Student: The target is tail protein X, a bacterial protein, and the sequence may be only one domain of it.
Target sequence: MIIIASDNDRLDYLVYKHLKSLDNFSLVLELNPHLITKTHLDAGDKVYLPDIAPNIKQESKSKTLW
The binder is an antibody Fv, each chain numbered sequentially from 1. Starting heavy-chain and light-chain sequences: VH: QVQLQESGPGLVKPSETLSLTCTVSGGSILGITDFWGWIRQPPGKGLEWIGSIAYFGYTNYNPSLKSRVTISVDTSKNQFSLKMNSMTAADTAVYYCARRKYEVVEGGGPKAVSIFDYWGQGTLVTVSS VL: QSALTQPPSVSGAPGQRVAISCTGSSANIGLGSGVHWYQQLPRTAPKLLIYGNSYRPSGVPDRFSGSQSGTSASLVITGLQPEDEADYFCQSRDRSLGADVFGTGTKVTVL

Predicted complex (target, then binder):
């Protein structure tokens, strides 16, 4: 999932708004090396978010195997 | 330059709770890409990661220690802390605080990796009756 | 928590080459999480030596080099010096555990 930032957006707020948790914040940092040095984002910045809940939770509940 | 310093008692009785504080100077604890970690090293042995905390309170714990560890942050004092319950002789170790930082690397495209780039000097905690 | 496996010790004469292996799994090194290396001199805190498999922080001599392949990594010291006598630890993130994992440690002895 790709989010387009507005000027002065905070990455931690966007992650919480869209993912409803900060549990995957480390993964978001890995997916967005271009944002690592920005405390506040610039308008038009692309933010790549994972589309799927953490593999451990989903594997243990929905499929039972990974 | 960021500096970290552990403080707390060097002696803990069996079954009691260890409480350590790390004071961060020369930089802010508020970095969104920084996680503040605790690592220990039993005498003559290797390093064991205990856990980390982000400035906004998100914690990540070593699964083998999770049931008895609490890490907290006090952003107003630029400090973070470790509590470890039910201490035993096996918990005797040098305890380090460290900064876990995301860093950009290149080598087929930009990527982010996390490293422990600043360490405190360590404090020996002995568990003895 | 699993540890990354390292040989307990390696040794070499001054000027020689030594290599330290670090073996992990598909959940850590094998996912491309990056392998980091720390040097620990006696009675001191660990110091970052190599990060992201092969990058040297400022001030680390170029006789230290790192690489990663598959589920393993390697630290190589060429032109071994007496001051290189230390313990060396690899480290990676394990994504299945959500944990940082360190290697078992390798003592380098300079003969």
């Amino acid at each position: 999932m790709i989010i387009i930032a507005s000027d002065n957006d905070r990455l931690d707020y966007l992650v919480y708004k869209h993912l409803k948790s900060l549990d995957n914040f480390s993964l978001v940092l890995e997916l967005n090396p271009h944002l690592i040095t920005k405390t506040h984002l610039d308008a038009g910045d692309k933010v790549y978010l994972p589309d799927i809940a953490p593999n451990i939770k989903q594997e243990s509940k929905s499929k039972t195997l990974w | 330059q960021v500096q970290l310093q552990e403080s707390g008692p060097g002696l803990v009785k069996p079954s009691e709770t260890l409480s350590l504080t790390c004071t961060v100077s020369g930089g802010s604890i508020l970095g969104i890409t920084d996680f503040w970690g605790w690592i220990r090293q039993p005498p003559g042995k290797g390093l064991e990661w205990i856990g980390s905390i982000a400035y906004f309170g998100y914690t990540n714990y070593n699964p083998s220690l999770k049931s008895r560890v609490t890490i907290s942050v006090d952003t107003s004092k630029n400090q973070f802390s470790l509590k470890m319950n039910s201490m035993t002789a096996a918990d005797t170790a040098v305890y380090y605080c460290a900064r876990r930082k995301y860093e950009v690397v290149e080598g087929g495209g930009p990527k982010a990796v996390s490293i422990f780039d600043y360490w405190g000097q360590g404090t020996l905690v002995t568990v003895s009756s | 928590q699993s540890a990354l496996t390292q040989p307990p010790s390696v040794s070499g004469a001054p000027g020689q080459r030594v290599a330290i292996s670090c073996t992990g799994s598909s959940a850590n090194i094998g996912l491309g999480s990056g392998v980091h290396w720390y040097q620990q001199l006696p009675r001191t805190a660990p110091k970052l030596l190599i990060y992201g498999n092969s990058y040297r922080p400022s001030g680390v001599p170029d006789r230290f080099s790192g690489s990663q392949s598959g589920t393993s990594a390697s630290l190589v010291i060429t032109g071994l010096q007496p001051e290189d006598e230390a313990d060396y630890f690899c480290q990676s993130r394990d994504r299945s555990l959500g944990a940082d994992v360190f290697g078992t440690g390798t003592k380098v002895t300079v003969l």
The changes in binding discussed here, like the structures, are what a computational model predicts; none of them has been observed in an experiment.

Student: The first trial makes two replacements in the third heavy-chain loop, CDR-H3: Arg100→Leu and Lys111→Glu. Arg100 only grazes the target's Ser26, and Lys111 only grazes its Pro33. Classify the effect on interface affinity: enhancing, neutral or detrimental?

Tutor: Detrimental, by prediction, so the starting design stays the best so far. The model cannot place either new side chain reliably. The pair strips two positive charges from a loop that faces the target's acidic Glu30, which may be the cost, but the trial can't say which replacement matters more.

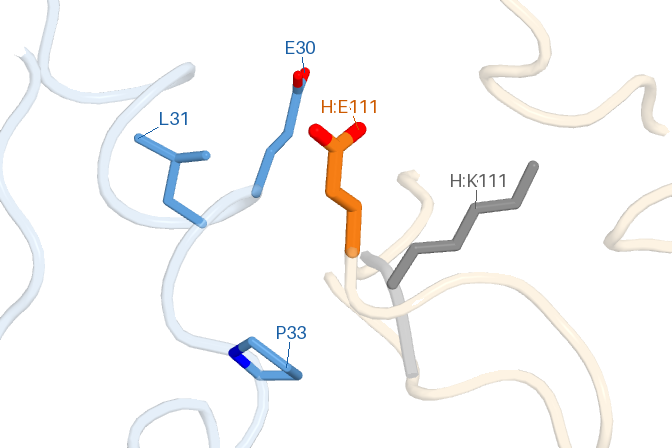
Heavy-chain Lys111→Glu, with the old side chain gray, the new one orange and target residues Glu30, Leu31 and Pro33 blue. In every panel, a dashed line is a polar contact in that particular model; the text goes by what most predictions agree on, which may be fewer bonds.

Student: Next is light-chain Gly98→Leu, in CDR-L3. Gly98 has no lasting contact with the target. Quick question: does this make the binder bind better?

Tutor: No, predicted binding stays about the same, and the replacement isn't carried forward. The position of Leu98 is uncertain in the model. Glycine had no contact to lose, and leucine has no dependable one to show for its extra bulk.

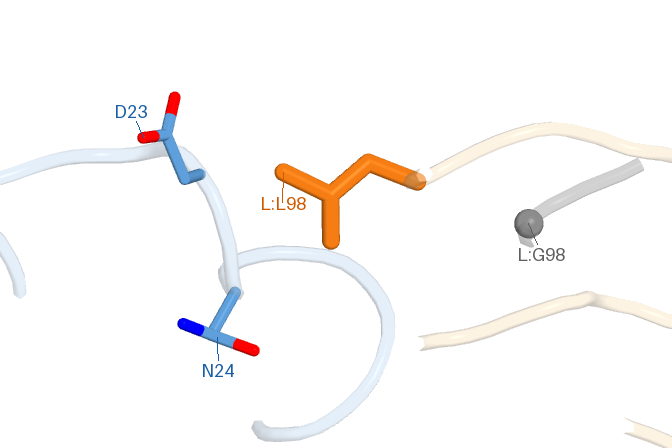
Light-chain Gly98→Leu, drawn with target residues Asp23 and Asn24.

Student: Now heavy-chain Ala112→Met, in CDR-H3. Ala112 lightly touches the target's Leu29, Glu30, Pro33 and Ile36. Does the replacement leave binding unchanged?

Tutor: No, binding is predicted to go down, and alanine stays. The model gives no reliable placement for Met112. Alanine is small and already sits close to four target residues, so the longer methionine may simply lack room.

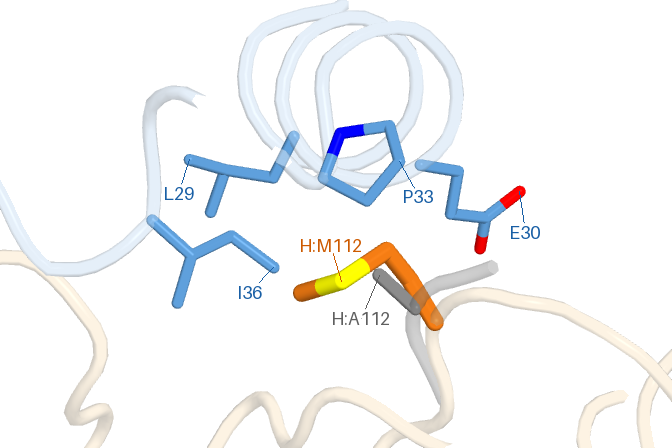
Heavy-chain Ala112→Met, with the variant laid onto the earlier design's pose and target residues Leu29, Glu30, Pro33 and Ile36 drawn.

Student: The next trial pairs heavy-chain Thr33→Ile, in CDR-H1, with Ala112→Val. Thr33 rests against the target's Ile36, and Ala112 has the light contacts we just described. Rank the variant against the best design so far: which is stronger?

Tutor: Neither; the predictions rate them as equivalent, so the earlier design is kept. Both new side chains are placed without confidence. Valine adds less bulk than methionine, which may make it easier to accommodate, but a gain at one position could also be hiding a loss at the other.

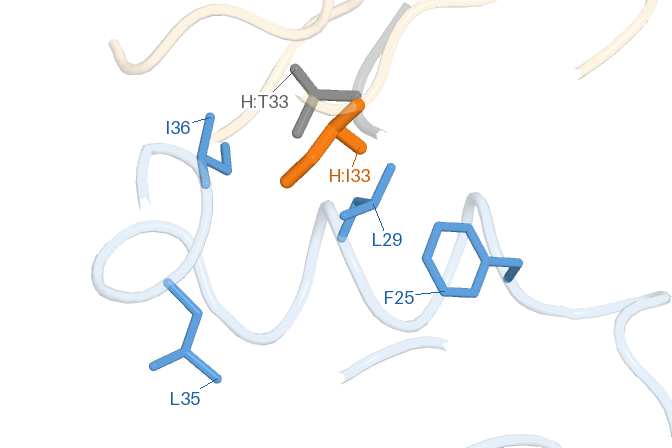
Heavy-chain Thr33→Ile, with the variant laid onto the earlier design's pose and target residues Phe25, Leu29, Leu35 and Ile36 drawn.

Student: Then comes heavy-chain Glu103→Thr, in CDR-H3. Glu103 has no steady contact with the target. Enhancing, neutral or detrimental?

Tutor: Enhancing, by prediction, and this becomes the best design so far. Thr103 now lightly touches the target's Ile36. A small, uncharged side chain probably suits that greasy neighbor better than a charged glutamate, though so slight a contact explains only part of the result.

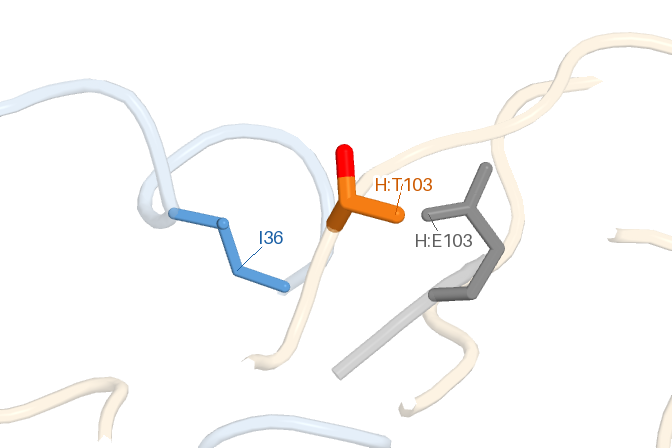
Heavy-chain Glu103→Thr, drawn with target residue Ile36.

Student: With Thr103 in place, the next trial is light-chain Ser33→Leu, in CDR-L1. Ser33 has no steady contact with the target. Does this make the binder bind better?

Tutor: No, it is predicted to bind worse, and serine is kept. Leu33 gains no steady contact either, yet the whole binder shifts on the target. A bulkier side chain may disturb how the antibody sits, but the contacts don't really explain the loss.

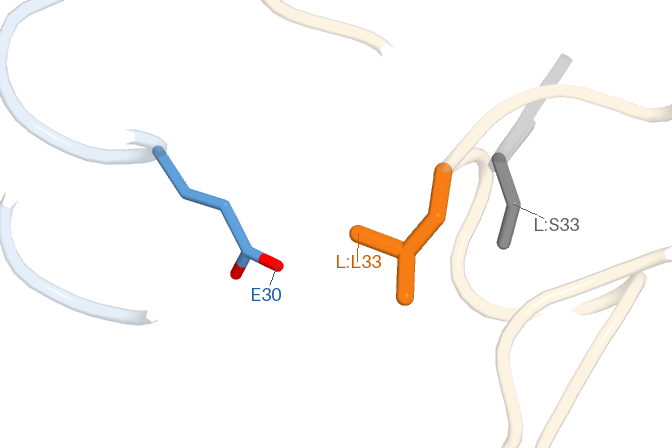
Light-chain Ser33→Leu, drawn with target residue Glu30.

Student: Two CDR-H3 replacements follow: heavy-chain Tyr102→Lys and Lys111→Trp. Tyr102 lies against the target's Ser26, Leu29 and Glu30 and hydrogen-bonds to Glu30, while Lys111 grazes Pro33. Does the pair leave binding unchanged?

Tutor: No, binding is predicted to go down by a large margin, so both are dropped. Neither new side chain has a dependable position. Losing the tyrosine's aromatic ring is a plausible cause, but with two replacements at once the blame can't yet be assigned.

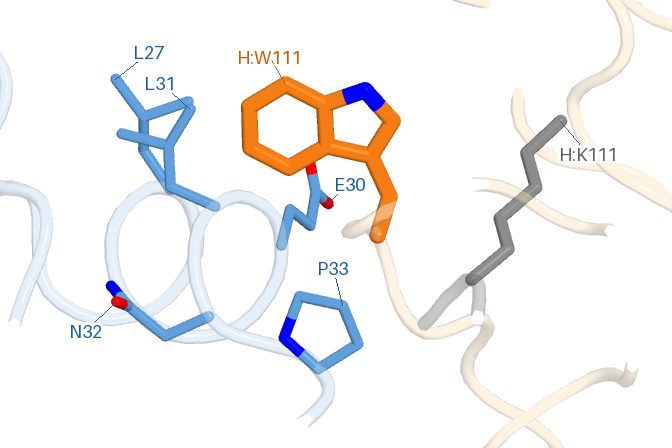
Heavy-chain Lys111→Trp, with the variant laid onto the earlier design's pose and target residues Leu27, Glu30, Leu31, Asn32 and Pro33 drawn.

Student: Another heavy-chain pair: Asn60→Glu in CDR-H2 and Lys101→Arg in CDR-H3. Neither old residue holds a steady contact with the target. Which binds more strongly, the variant or the best design so far?

Tutor: The variant is predicted to be stronger, and both replacements are carried forward. Glu60 hydrogen-bonds to the target's Ser26, while Arg101 still has no steady contact. Elsewhere, light-chain Arg93 gains a salt bridge with Glu30. The new polar contacts fit the improvement, but the two replacements were not tested apart.

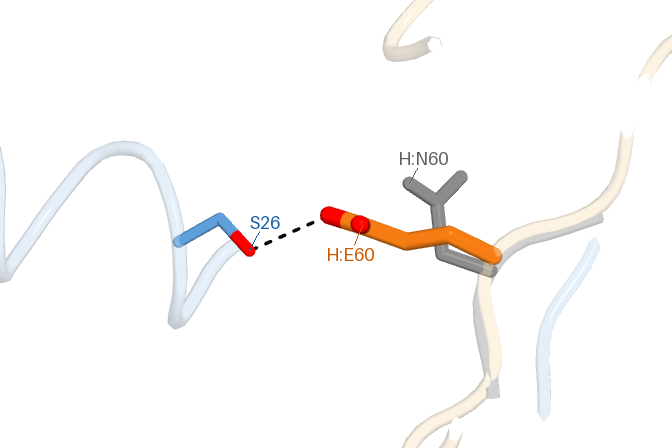
Heavy-chain Asn60→Glu, with the old binder laid onto the new pose and target residue Ser26 drawn.

Student: Now heavy-chain Gly57→Ser, in CDR-H2, with light-chain Arg95→Tyr, in CDR-L3. Gly57 brushes the target's Lys61, Ser62 and Lys63, and Arg95 forms a salt bridge with Glu30. Is the pair enhancing, neutral or detrimental?

Tutor: Detrimental, according to the model, so neither is kept. Ser57 has no steady contact, and Tyr95 still lies against Glu30 but without the salt bridge. Giving up a positive charge beside an acidic residue is a likely part of the loss, though the serine may contribute too.

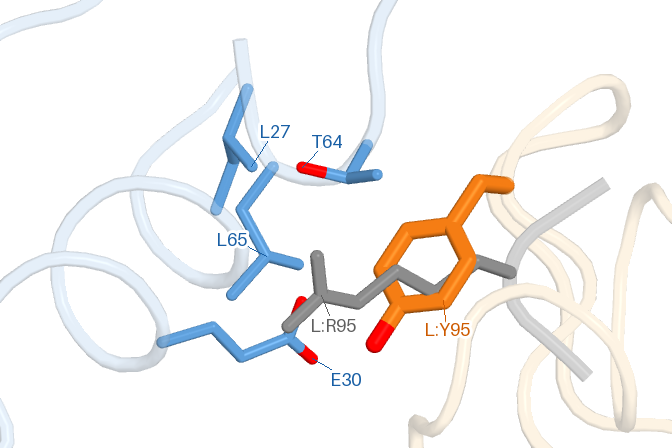
Light-chain Arg95→Tyr, drawn with target residues Leu27, Glu30, Thr64 and Leu65.

Student: Heavy-chain Tyr102→Lys returns, this time alone. In the best design so far, Tyr102 lies against the target's Leu29, Glu30 and Ile36 and hydrogen-bonds to Glu30. Does lysine make the binder bind better?

Tutor: No, it is predicted to bind far worse, and tyrosine stays. Lys102 has no reliable placement. This trial isolates the position: the replacement is very costly by itself. Lysine's positive charge might have suited Glu30, but it apparently doesn't make up for the lost aromatic ring.

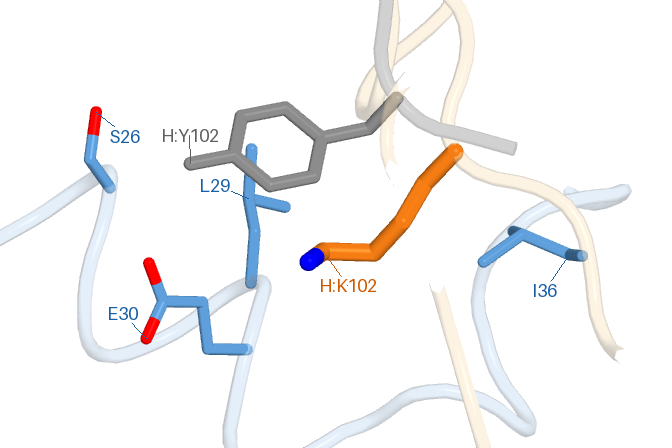
Heavy-chain Tyr102→Lys, drawn with target residues Ser26, Leu29, Glu30 and Ile36.

Student: Light-chain Gly98→Leu also returns, now on a background with Thr103, Glu60 and Arg101. Gly98 still has no steady contact with the target. Does the replacement leave binding unchanged this time?

Tutor: No, this time binding is predicted to go up, and Leu98 joins the best design so far. It now rests against the target's Asn24. Nearby, heavy-chain Tyr102 meets Ser26, light-chain Arg93 hydrogen-bonds to Ser26, and light-chain Arg95 reaches Leu27. Heavy-chain Ile32 and Val104 lose their contacts with Phe25 and Pro33. The added bulk probably helps fill this edge of the interface, and the contrast with the earlier trial suggests that its value depends on the surrounding design.

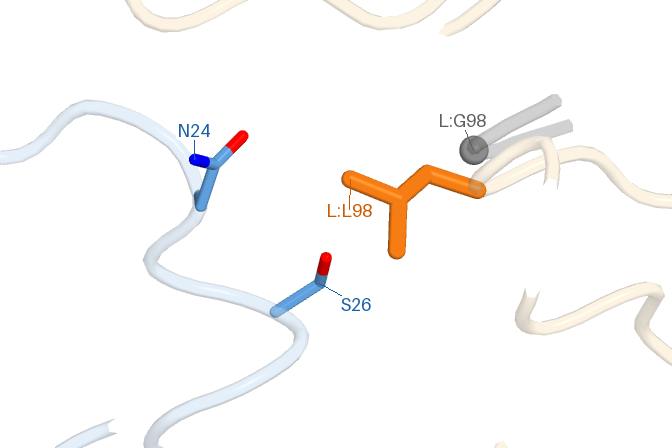
Light-chain Gly98→Leu, drawn with target residues Asn24 and Ser26.

Student: Next is heavy-chain Tyr55→Arg, in CDR-H2. Tyr55 hydrogen-bonds to the target's Arg10 and Asp12 and lies against Trp66. Which ranks as the stronger binder?

Tutor: The best design so far is predicted to bind more strongly, so tyrosine stays. Arg55 forms a salt bridge with Asp12, and heavy-chain Ile32 gains contact with Leu11. But the new positive charge sits close to the target's Arg10, and that repulsion, along with the lost contact to Trp66, probably outweighs the gains.

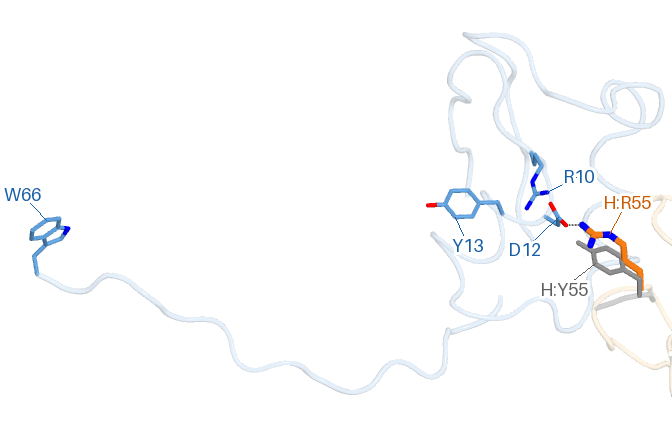
Heavy-chain Tyr55→Arg, drawn with target residues Arg10, Asp12, Tyr13 and Trp66.

Student: Then heavy-chain Tyr55→Asn is combined with light-chain Arg95→Ile. Tyr55 has the same three partners, and Arg95 lies against Leu27. How would you classify the pair?

Tutor: Strongly detrimental, by prediction, and neither is kept. Asn55 has no steady contact, and Ile95 only skims Leu27 and Glu30. Heavy-chain Ile32 regains Phe25, which isn't enough. Asparagine is smaller and has no aromatic ring, a likely handicap beside Trp66, but the two losses can't be separated.

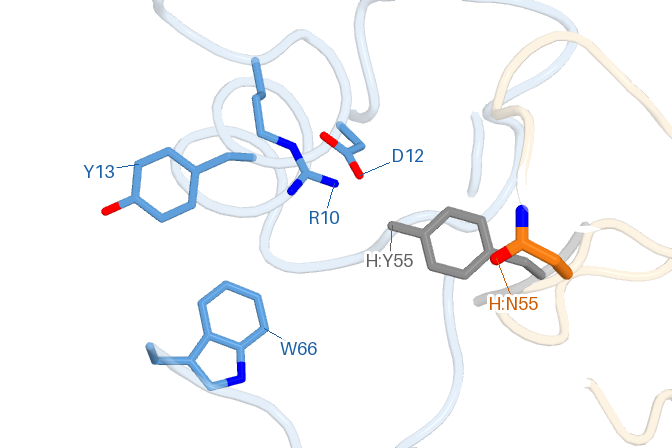
Heavy-chain Tyr55→Asn, drawn with target residues Arg10, Asp12, Tyr13 and Trp66.

Student: One position along in CDR-H2 is heavy-chain Phe56→Tyr. Phe56 lies against the target's Leu22 and Phe25. Does tyrosine make the binder bind better?

Tutor: No, predicted binding stays about the same, and phenylalanine is retained. Tyr56 keeps Leu22, and its backbone hydrogen-bonds to the backbone of Lys63. Ile32 and Val104 regain Phe25 and Pro33, while Tyr55 loses Arg10 and Trp66 and Tyr58 loses Asn24. Both side chains are aromatic and similar in size, which may be why the gains and losses roughly balance.

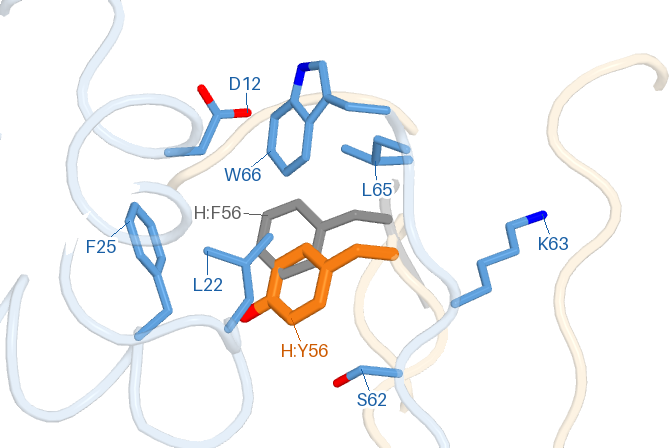
Heavy-chain Phe56→Tyr, drawn with target residues Asp12, Leu22, Phe25, Ser62, Lys63, Leu65 and Trp66.

Student: Back to position 55 with heavy-chain Tyr55→Lys, replacing the residue that contacts Arg10, Asp12 and Trp66. Is binding unchanged?

Tutor: No, it is predicted to go down, so tyrosine stays again. Lys55 puts a positive charge near Arg10 and, unlike arginine, shows no salt bridge with Asp12. Ile32 gains Leu11 and Phe25, and Tyr58 gains Phe25, without rescuing the design. Like-charge repulsion again fits the result.

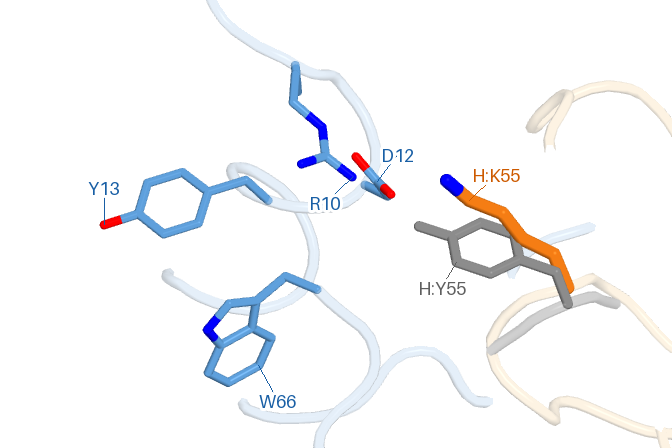
Heavy-chain Tyr55→Lys, drawn with target residues Arg10, Asp12, Tyr13 and Trp66.

Student: Now heavy-chain Ile32→Thr, in CDR-H1, together with Tyr55→Arg. Ile32 lies against the target's Asp12, and Tyr55 has its usual partners. Which is stronger, this variant or the best design so far?

Tutor: The best design so far, by a wide predicted margin. The binder shifts: Thr32 only skims Thr39, and Arg55 hydrogen-bonds to Thr39's backbone while still sitting near Arg10. Thr33 picks up Ile36, Thr37 and Lys38, but Phe35 and Tyr102 lose Ser26, and Tyr58 loses Asn24. Arginine alone was predicted to be less damaging, so losing the greasy isoleucine probably adds to the harm.

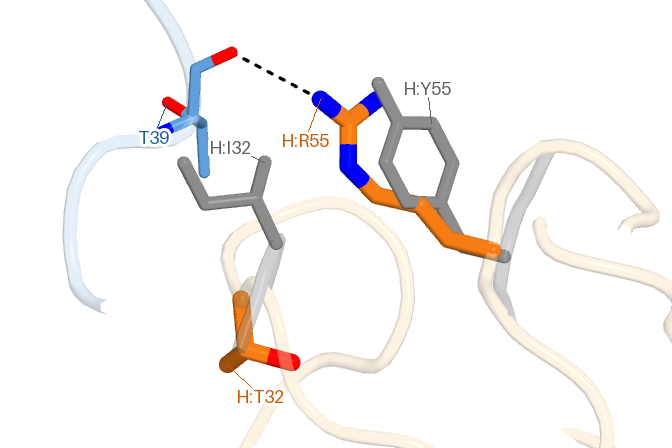
Heavy-chain Ile32→Thr and Tyr55→Arg, with the old binder laid onto the new pose and target residue Thr39 drawn.

Student: So which design finishes on top?

Tutor: The one carrying heavy-chain Asn60→Glu, Lys101→Arg and Glu103→Thr with light-chain Gly98→Leu. It is predicted to bind far better than the start.
Final heavy-chain and light-chain sequences: VH: QVQLQESGPGLVKPSETLSLTCTVSGGSILGITDFWGWIRQPPGKGLEWIGSIAYFGYTEYNPSLKSRVTISVDTSKNQFSLKMNSMTAADTAVYYCARRRYTVVEGGGPKAVSIFDYWGQGTLVTVSS VL: QSALTQPPSVSGAPGQRVAISCTGSSANIGLGSGVHWYQQLPRTAPKLLIYGNSYRPSGVPDRFSGSQSGTSASLVITGLQPEDEADYFCQSRDRSLLADVFGTGTKVTVL

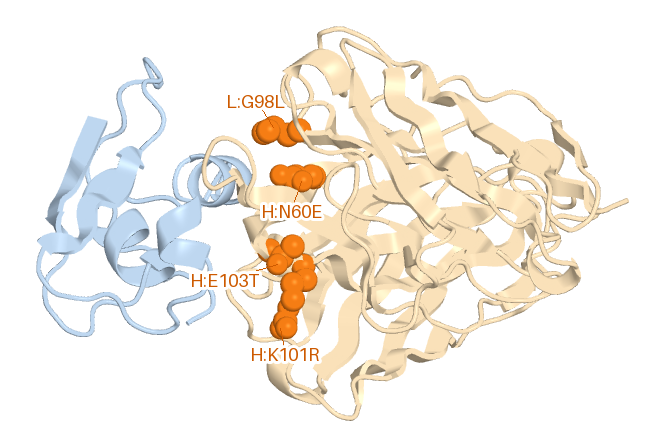
The whole final complex, with the target pale blue, the binder pale orange and the side chains that differ from the start shown as orange spheres.

Student: What does this target want from a binder?

Tutor: The predictions favor aromatic side chains at the center. Heavy-chain Tyr102 should stay, since it meets Ser26, Leu29, Glu30 and Ile36, and lysine there is very costly. Tyr55 should stay beside Arg10, Asp12 and Trp66; avoid arginine and lysine, and be wary of asparagine, which was tested only in a pair. Position 56 accepts phenylalanine or tyrosine. Phe35 and Tyr58 also contribute contacts, but were never varied.

Around them, small or greasy residues do well. Threonine beats glutamate at heavy-chain 103, and alanine beats methionine at 112. Isoleucine at 32 looks useful, though it was never tested alone. On the light chain, keep serine at 33; leucine at 98 helps in the later design but not in the original one.

Charge should answer charge. Light-chain Arg93 pairs with the target's Glu30, and keeping Arg95 looks sensible, although its replacements always came with others. Glu60 on the heavy chain reaches Ser26, but its benefit can't be separated from that of Arg101. Keeping Arg100 and Lys111 is the cautious choice for the same reason: they were never replaced one at a time.